# Fitting a minibinder to an archaeal nicotinamide-nucleotide adenylyltransferase

On the surface of this archaeal nicotinamide-nucleotide adenylyltransferase, helices and loops form a patch of mixed nonpolar and charged side chains. A 73-residue minibinder covers it with its second and third helices. Every structure and effect on binding described here comes from computation rather than experiment.

Target sequence: MRGLYIGRFQPYHLGHQAVLKKIAQEVEEIVIVIGSAQESHTPENPFTGGERMEMIYAALSEIDLRECSIVTPLQDIQRNSVWVSHLRSMVPRFDVVYSNNPLVVQLMSDAGIEIRRSPMYQREQYSGTTIRKLMSENREWAGLVPASVAAFIREIGGLERLIAISKSDRD

Starting binder: SLSPEEVEARKEEFFDILRRLESGEISGEEAQDEAILRLFDLIGEISSSEEEKAEFMEEFAKTMRRVREAAAQ

A model of the two together, with the target as the first chain:
């Protein structure tokens, strides 16, 4: 059985990691979809799709899920009525979708695709927003992400990037 | 913005994690993962302002940094 999990991963954080570890207990393989993969260098989406792939693979290696996971970027489209077809055309086969996003739940239900609640919460978006706020304000953030992800963000100058684009956005 | 009843329910969730850890039902790593998920949910529930959420998450991040530093020695 192959599960599918969608997130923005801006950045990948410990909440994502705990969810993925729980999903891995229920399925043999996970398709991890990076939503809004085309977005980068904005306060809401500071990291590129490729950078987010690097974060995810580094984190998966920490928790020994690298070999059972497939990471797939997916760009947005504006027509919800064709979103399921878009998803199916761009990602590997999957059997079940893990999500608490009301739009995703409705779209999967309309298409007759099995959906399960993402383990434990619907608040992953709030956590990413708060982490980015801490980063843009040069406050403590690194303990909220896996150590390998924190190291990667520092290596690419990600903190400096987010601080800079947040100042520019205020102008 | 949790009621006293909701606060007590959230405390019981954390006590349940500790009980399962002490009984051997879950490992230390599993208990940590569950606690992280509960914490992230709780932050969304206990604060209506972005600054209050940031302060809470910042303290948690500091705690994790200290734990990682201690483990590296």
């Amino acid at each position: 059985m192959r599960g599918l999990y969608i997130g923005r991963f801006q950045p990948y954080h410990l909440g994502h990691q705990a969810v993925l570890k729980k999903i891995a207990q229920e399925v043999e393989e996970i398709v991890i979809v990076i939503g809004s993969a085309q977005e980068s260098h904005t306060p809401e989406n500071p990291f590129t799709g490729g950078e987010r792939m690097e974060m995810i693979y580094a984190a998966l290696s920490e928790i020994d899920l690298r070999e059972c996971s497939i990471v797939t970027p997916l760009q947005d489209i504006q027509r919800n009525s064709v979103w399921v077809s878009h998803l199916r055309s761009m990602v590997p086969r999957f059997d079940v979708v893990y999500s608490n996003n009301p739009l995703v739940v409705q779209l999967m239900s309309d298409a007759g695709i099995e959906i399960r609640r993402s383990p434990m919460y619907q608040r992953e978006q709030y956590s990413g927003t708060t982490i980015r706020k801490l980063m843009s304000e040069n406050r403590e953030w690194a303990g909220l992400v896996p150590a390998s992800v924190a190291a990667f963000i520092r290596e690419i100058g990600g903190l400096e990037r987010l601080i800079a684009i947040s100042k520019s956005d205020r102008d | 913005s949790l009621s006293p009843e909701e606060v007590e329910a959230r405390k019981e969730e954390f006590f349940d994690i500790l009980r399962r850890l002490e009984s051997g039902e879950i490992s230390g790593e599993e208990a940590q993962d569950e606690a992280i998920l509960r914490l992230f949910d709780l932050i969304g529930e206990i604060s209506s302002s972005e600054e209050e959420k940031a302060e809470f998450m910042e303290e948690f991040a500091k705690t994790m940094r200290r734990v990682r530093e201690a483990a590296a020695q």

Each variant is made from, and compared with, the best design so far, called the template. Substitutions are always in the binder.

## Ile36Trp + Glu50Asp

What happens when Ile36, resting against the target's Leu14, grows, while Glu50, grazing its Thr130 and Lys133, shrinks? Predicted binding is about the same, and the template stays. Trp36 reaches the target's Leu144 as well as Leu14, and Asp50 meets Lys133. Lost contacts at binder positions 58 and 61 may offset these gains.

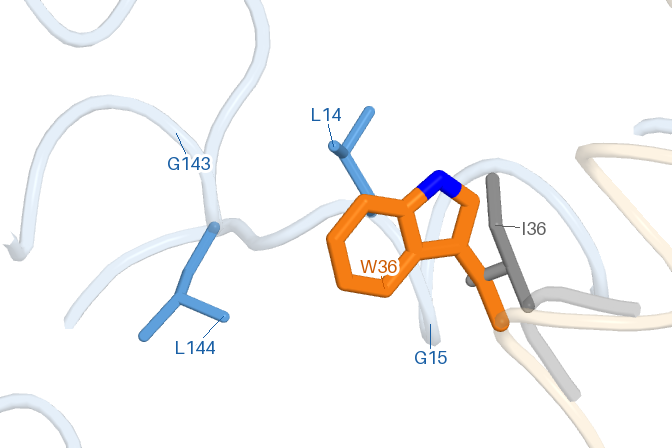
Ile36Trp, with the old side chain gray, the new one orange, and target residues Leu14, Gly15, Gly143 and Leu144 blue. Each close-up shows one of several predicted models, with close polar atoms joined by dashes; a bond that most other predictions lack is treated as absent in the text.

## Phe15Tyr + Glu45Gln

Phe15 in the first helix has no lasting contact with the target, and Glu45 only brushes the target's Arg123. Does adding a hydroxyl to one and neutralizing the other matter? Modelled binding hardly moves, and neither substitution is kept. Neither new side chain engages the target, which probably explains the indifference.

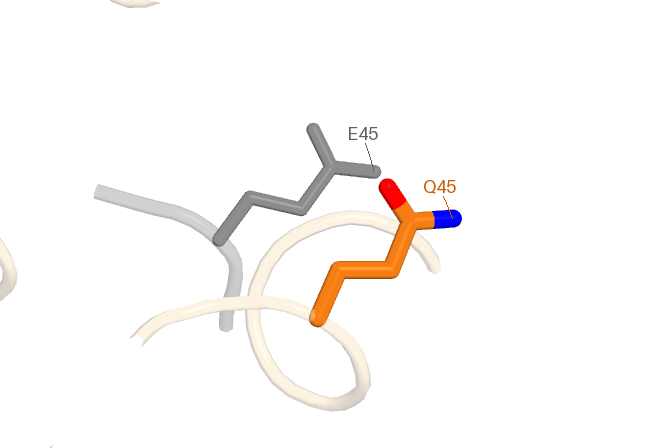
Glu45Gln, with the old binder laid onto the new pose and no target residue close enough to draw.

## Met57Ile + Arg68Phe

Met57 lies against the target's Thr130, Ile131 and Leu144, while Arg68 touches its Ala147 and hydrogen-bonds to the backbone of Ala142 and Val145. How do a branched chain and an aromatic ring fare instead? The variant is predicted to bind more weakly and is dropped. Ile57 loses Ile131, and Phe68 finds no stable partner. A phenyl ring cannot donate arginine's hydrogen bonds, a plausible cost, though either substitution could be responsible.

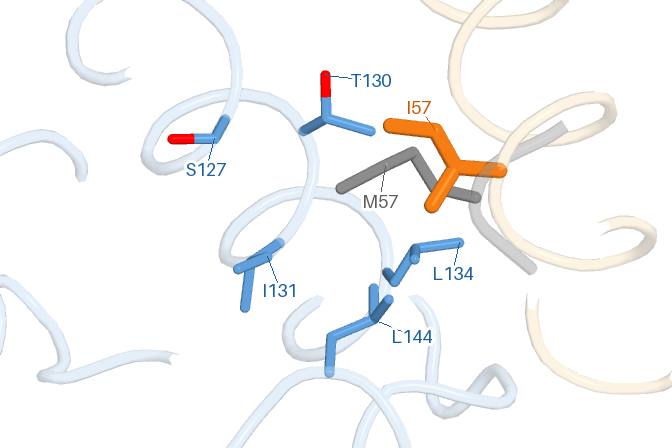
Met57Ile beside the target's Ser127, Thr130, Ile131, Leu134 and Leu144.

## Glu58Phe + Arg65His

Glu58 touches the target's Leu134 and Glu140 and forms a salt bridge with its Arg139, while Arg65 pairs with Glu140. What do rings do at these positions? They give weaker predicted binding, so the template stands. Both rings touch the target, but both salt bridges disappear, which likely contributes. Arg139 also trades the binder's Glu51 for Glu55 as a partner.

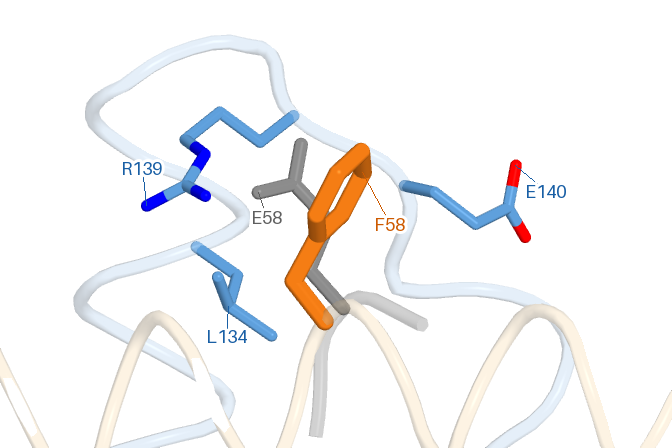
Glu58Phe with the target's Leu134, Arg139 and Glu140.

## Glu55Asp

Glu55 makes only glancing contact with the target's Arg139. Does a shorter acid change anything? Computed binding is essentially unchanged, and the substitution is not adopted. Asp55 does form a salt bridge with Arg139, but that arginine already pairs with the binder's Glu51 and Glu58, so another acid may add little.

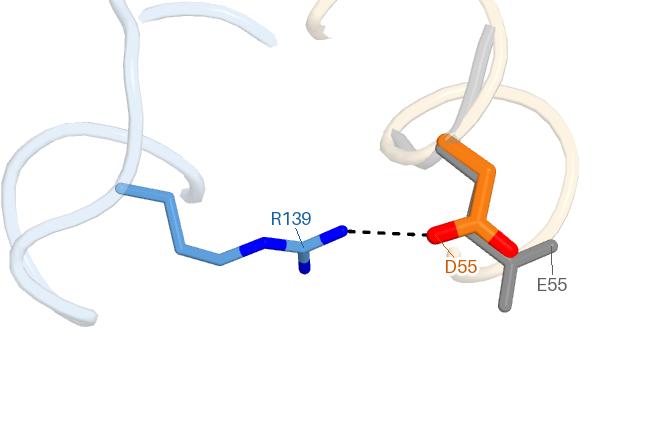
Glu55Asp next to the target's Arg139.

## Glu58Lys

What follows from reversing the charge of Glu58, which sits among the target's Leu134, Arg139 and Glu140? This design is predicted to bind more weakly and is set aside. Lys58 holds no steady contact, the binder shifts, and its Glu51 loses salt bridges to the target's Lys133 and Arg139. Replacing attraction to Arg139 with repulsion is the likely cause.

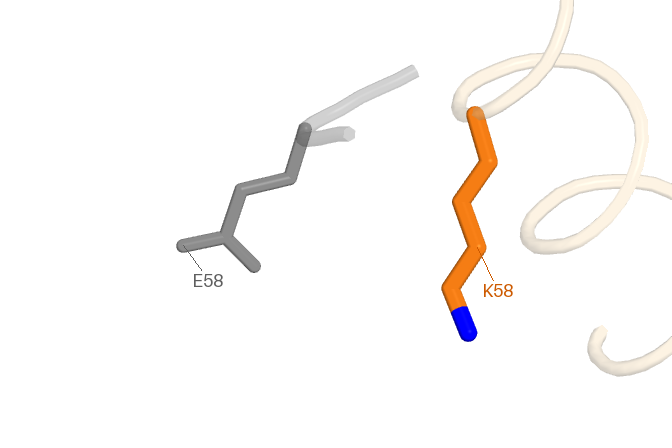
Glu58Lys, with the old binder overlaid on the new pose and no target residue near enough to show.

## Glu58Asp + Arg68Val

Suppose Glu58, the partner of the target's Arg139, keeps its charge but shortens, while Arg68, bonded to the target's backbone, becomes valine. What results? Modelled binding weakens, and the template is retained. Asp58 hydrogen-bonds to the backbone of the target's Glu140 but loses Arg139 and Leu134, and Val68 falls out of contact. Reach may matter as well as charge at position 58, although the paired substitution leaves this uncertain.

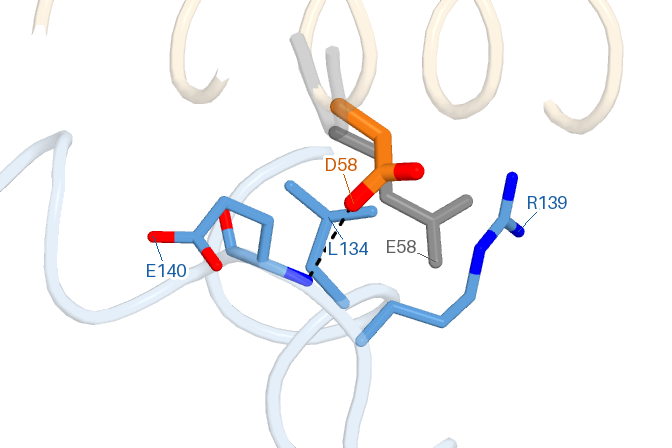
Glu58Asp near the target's Leu134, Arg139 and Glu140.

## Ala61Val

Ala61 faces the target's Glu140, Trp141, Gly143 and Leu144. How does this spot respond to two more methyl groups? The variant is predicted to bind more tightly and becomes the template. Val61 keeps all those neighbors except Trp141. Elsewhere, the binder's Ile43, Glu50 and Ala54 gain contacts with the target's Tyr126, Lys133 and Leu134, respectively, while binder positions 64, 65 and 68 lose some. Valine may fill the space better and subtly reseat the helices.

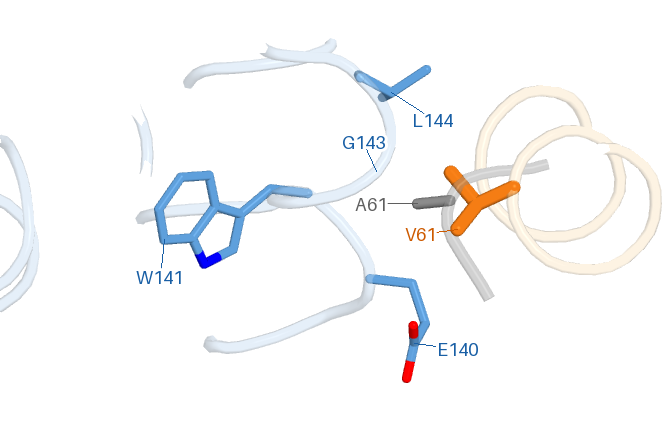
Ala61Val among the target's Glu140, Trp141, Gly143 and Leu144.

## Ala54Leu

What about enlarging Ala54, which rests on the target's Lys133 and Leu134? The prediction is weaker binding, so alanine stays. Leu54 adds the target's Thr130 and Arg139 to its neighbors, but the binder's Ile43 and Met57 lose the target's Tyr126 and Ser127, and Lys133 switches its salt bridge from binder Glu51 to Glu50. The bulk perhaps disturbs the surrounding fit.

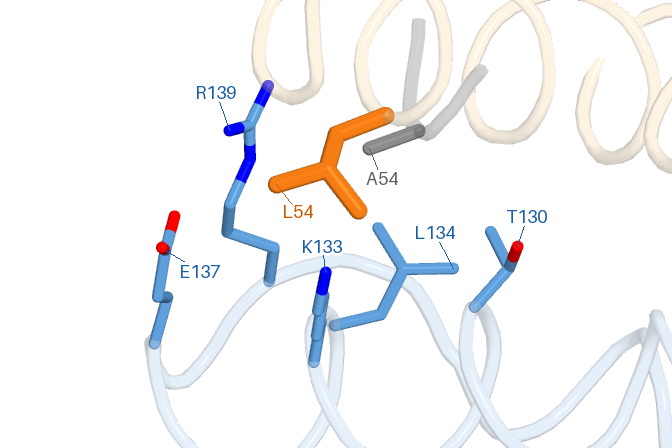
Ala54Leu with the target's Thr130, Lys133, Leu134, Glu137 and Arg139.

## Leu39Met + Phe60Val

Leu39 skims the target's Leu144, and Phe60 leans on it. What comes of a more flexible chain at the first position and a smaller one at the second? The pair is expected to bind more weakly and is discarded. Met39 has no persistent target contact, and Val60 scarcely reaches Leu144. Reduced nonpolar cover over that leucine is a reasonable explanation.

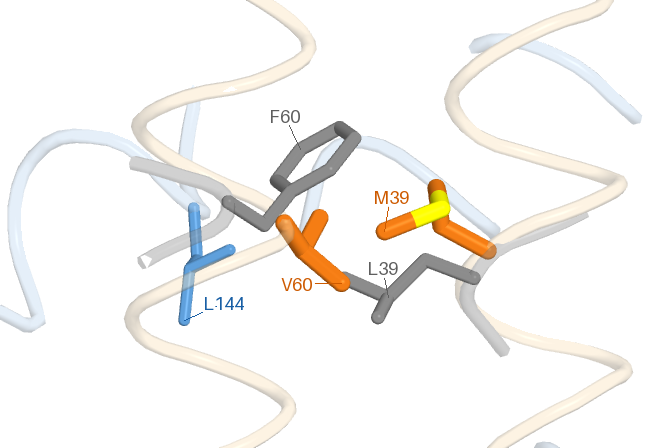
Phe60Val and Leu39Met around the target's Leu144.

## Lys53Ala + Arg65Ile

Lys53 lightly touches the target's Tyr126 and Thr130, and Arg65 forms a salt bridge with its Glu140. How does the binder do when both become nonpolar? It is predicted to bind more weakly, leaving the template in place. Ala53 just grazes Thr130, and Ile65 disengages. The lost salt bridge may be the cost, as in the histidine variant, but neither variant changes position 65 alone.

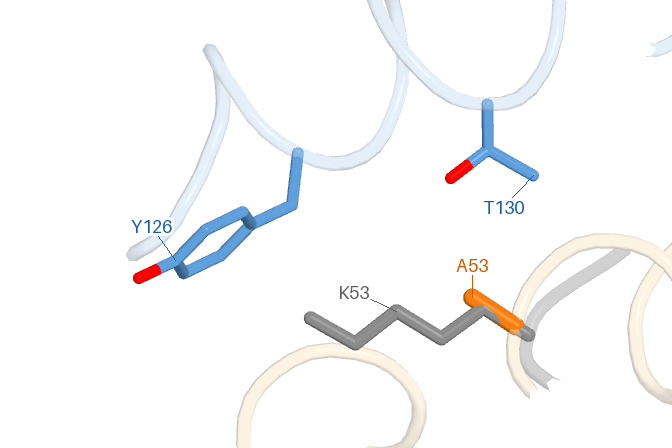
Lys53Ala beside the target's Tyr126 and Thr130.

## Ile36Val + Met57Ala

In this template, Ile36 contacts the target's Leu14 and Gly15, and Met57 spans its Ser127, Thr130, Leu134 and Leu144. What does trimming both do? Predicted binding tightens, and both substitutions enter the template. Val36 retains only Leu14 and Ala57 only Leu144, yet the binder's Phe40 now reaches the target's Ile131, and binder Ile43 reaches Thr130. Smaller side chains may let their neighbors settle in, though neither substitution can be credited separately.

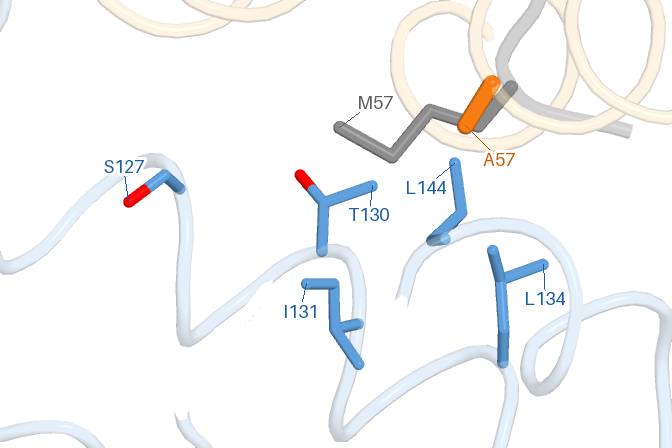
Met57Ala facing the target's Ser127, Thr130, Ile131, Leu134 and Leu144.

## Ala31Gly

Ala31, in the second helix, makes no sustained contact with the target. Does removing its methyl group register? The variant is predicted to bind more tightly and takes over as template. Gly31 also stays clear of the target. The binder's Glu34, Leu37 and Val61 gain the target's Lys22, Gly15 and Trp141, respectively, while binder Phe40 and Ile43 lose some contacts. Glycine usually destabilizes helices, and these scattered changes offer no clear explanation.

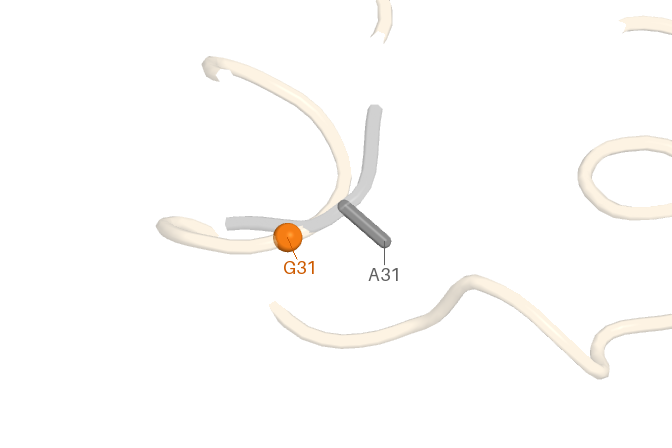
Ala31Gly, with no target residue close enough to appear.

## Glu29Phe + Phe40Met

Glu29 forms a salt bridge with the target's Lys21, and Phe40 nestles among its Leu14, Gly15, Ser127, Ile131 and Leu144. What if the first position gains a ring and the second loses one? Computed binding is weaker, and neither change is kept. Phe29 only brushes Lys21, while Met40 exchanges Ile131 and Leu144 for the target's His13 and Tyr121. The lost charge pair, the altered nonpolar fit or both could account for this.

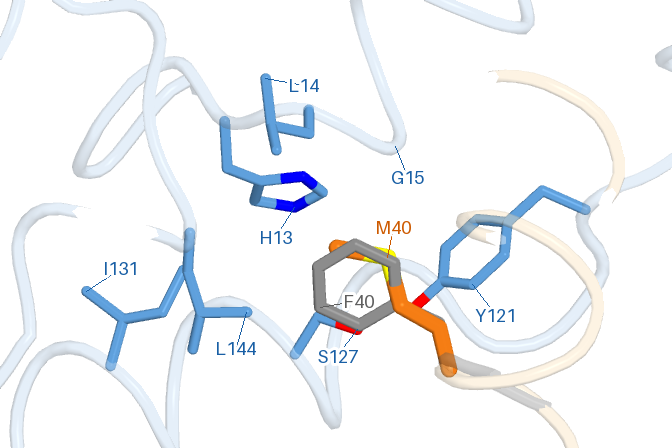
Phe40Met amid the target's His13, Leu14, Gly15, Tyr121, Ser127, Ile131 and Leu144.

## Ser27Ala

Ser27 lies in a binder loop without a regular target partner. Does its hydroxyl matter? Predicted binding stays about level, and the template is unchanged. Ala27 has no partner either, consistent with a position that contributes little to the interface.

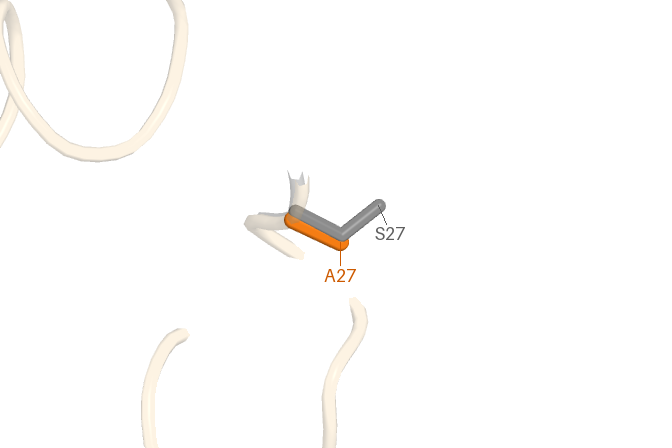
Ser27Ala, with no target residue within drawing range.

## The resulting design and what the target favors

The best design is Ala31Gly + Ile36Val + Met57Ala + Ala61Val. It is predicted to bind far more tightly than the starting binder, and its interface is modelled with confidence.

Final binder: SLSPEEVEARKEEFFDILRRLESGEISGEEGQDEAVLRLFDLIGEISSSEEEKAEFAEEFVKTMRRVREAAAQ

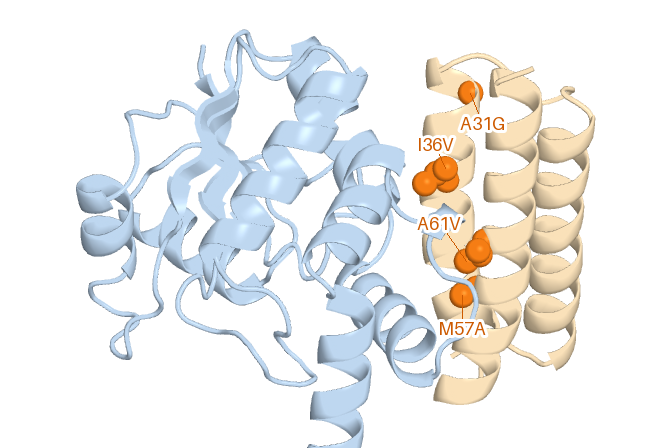
The final complex, with the target pale blue, the binder pale orange and the side chains that differ from the start as orange spheres.

The predictions favor a nonpolar center of carefully sized side chains. The binder's Val36, Leu37 and Phe40 cover the target's Leu14, Gly15 and Ala18, while binder Phe40, Phe60 and Val61 gather around the target's Leu144. The preferred combination has aromatic rings at binder positions 40 and 60, valine at 61, alanine at 54, and Val36 together with Ala57. Glycine at 31 also helps, for unclear reasons.

Around that center, the predictions favor complementary charges. The binder's Glu29 and Asp33 pair with the target's Lys21, Glu34 with its Lys22, and Glu51 with its Lys133 and Arg139. Binder Glu58 also holds Arg139, Arg65 meets the target's Glu140, and Asp41 and Arg68 hydrogen-bond to the target's backbone.

The clearest things to avoid in these models are a positive charge at binder position 58 and leucine's bulk at 54. Paired substitutions also caution against giving up the rings at 40 and 60, the acid at 29, or the arginines at 65 and 68. Extra contacts from a single side chain do not ensure tighter predicted binding, so judge each substitution by how the whole interface settles around it.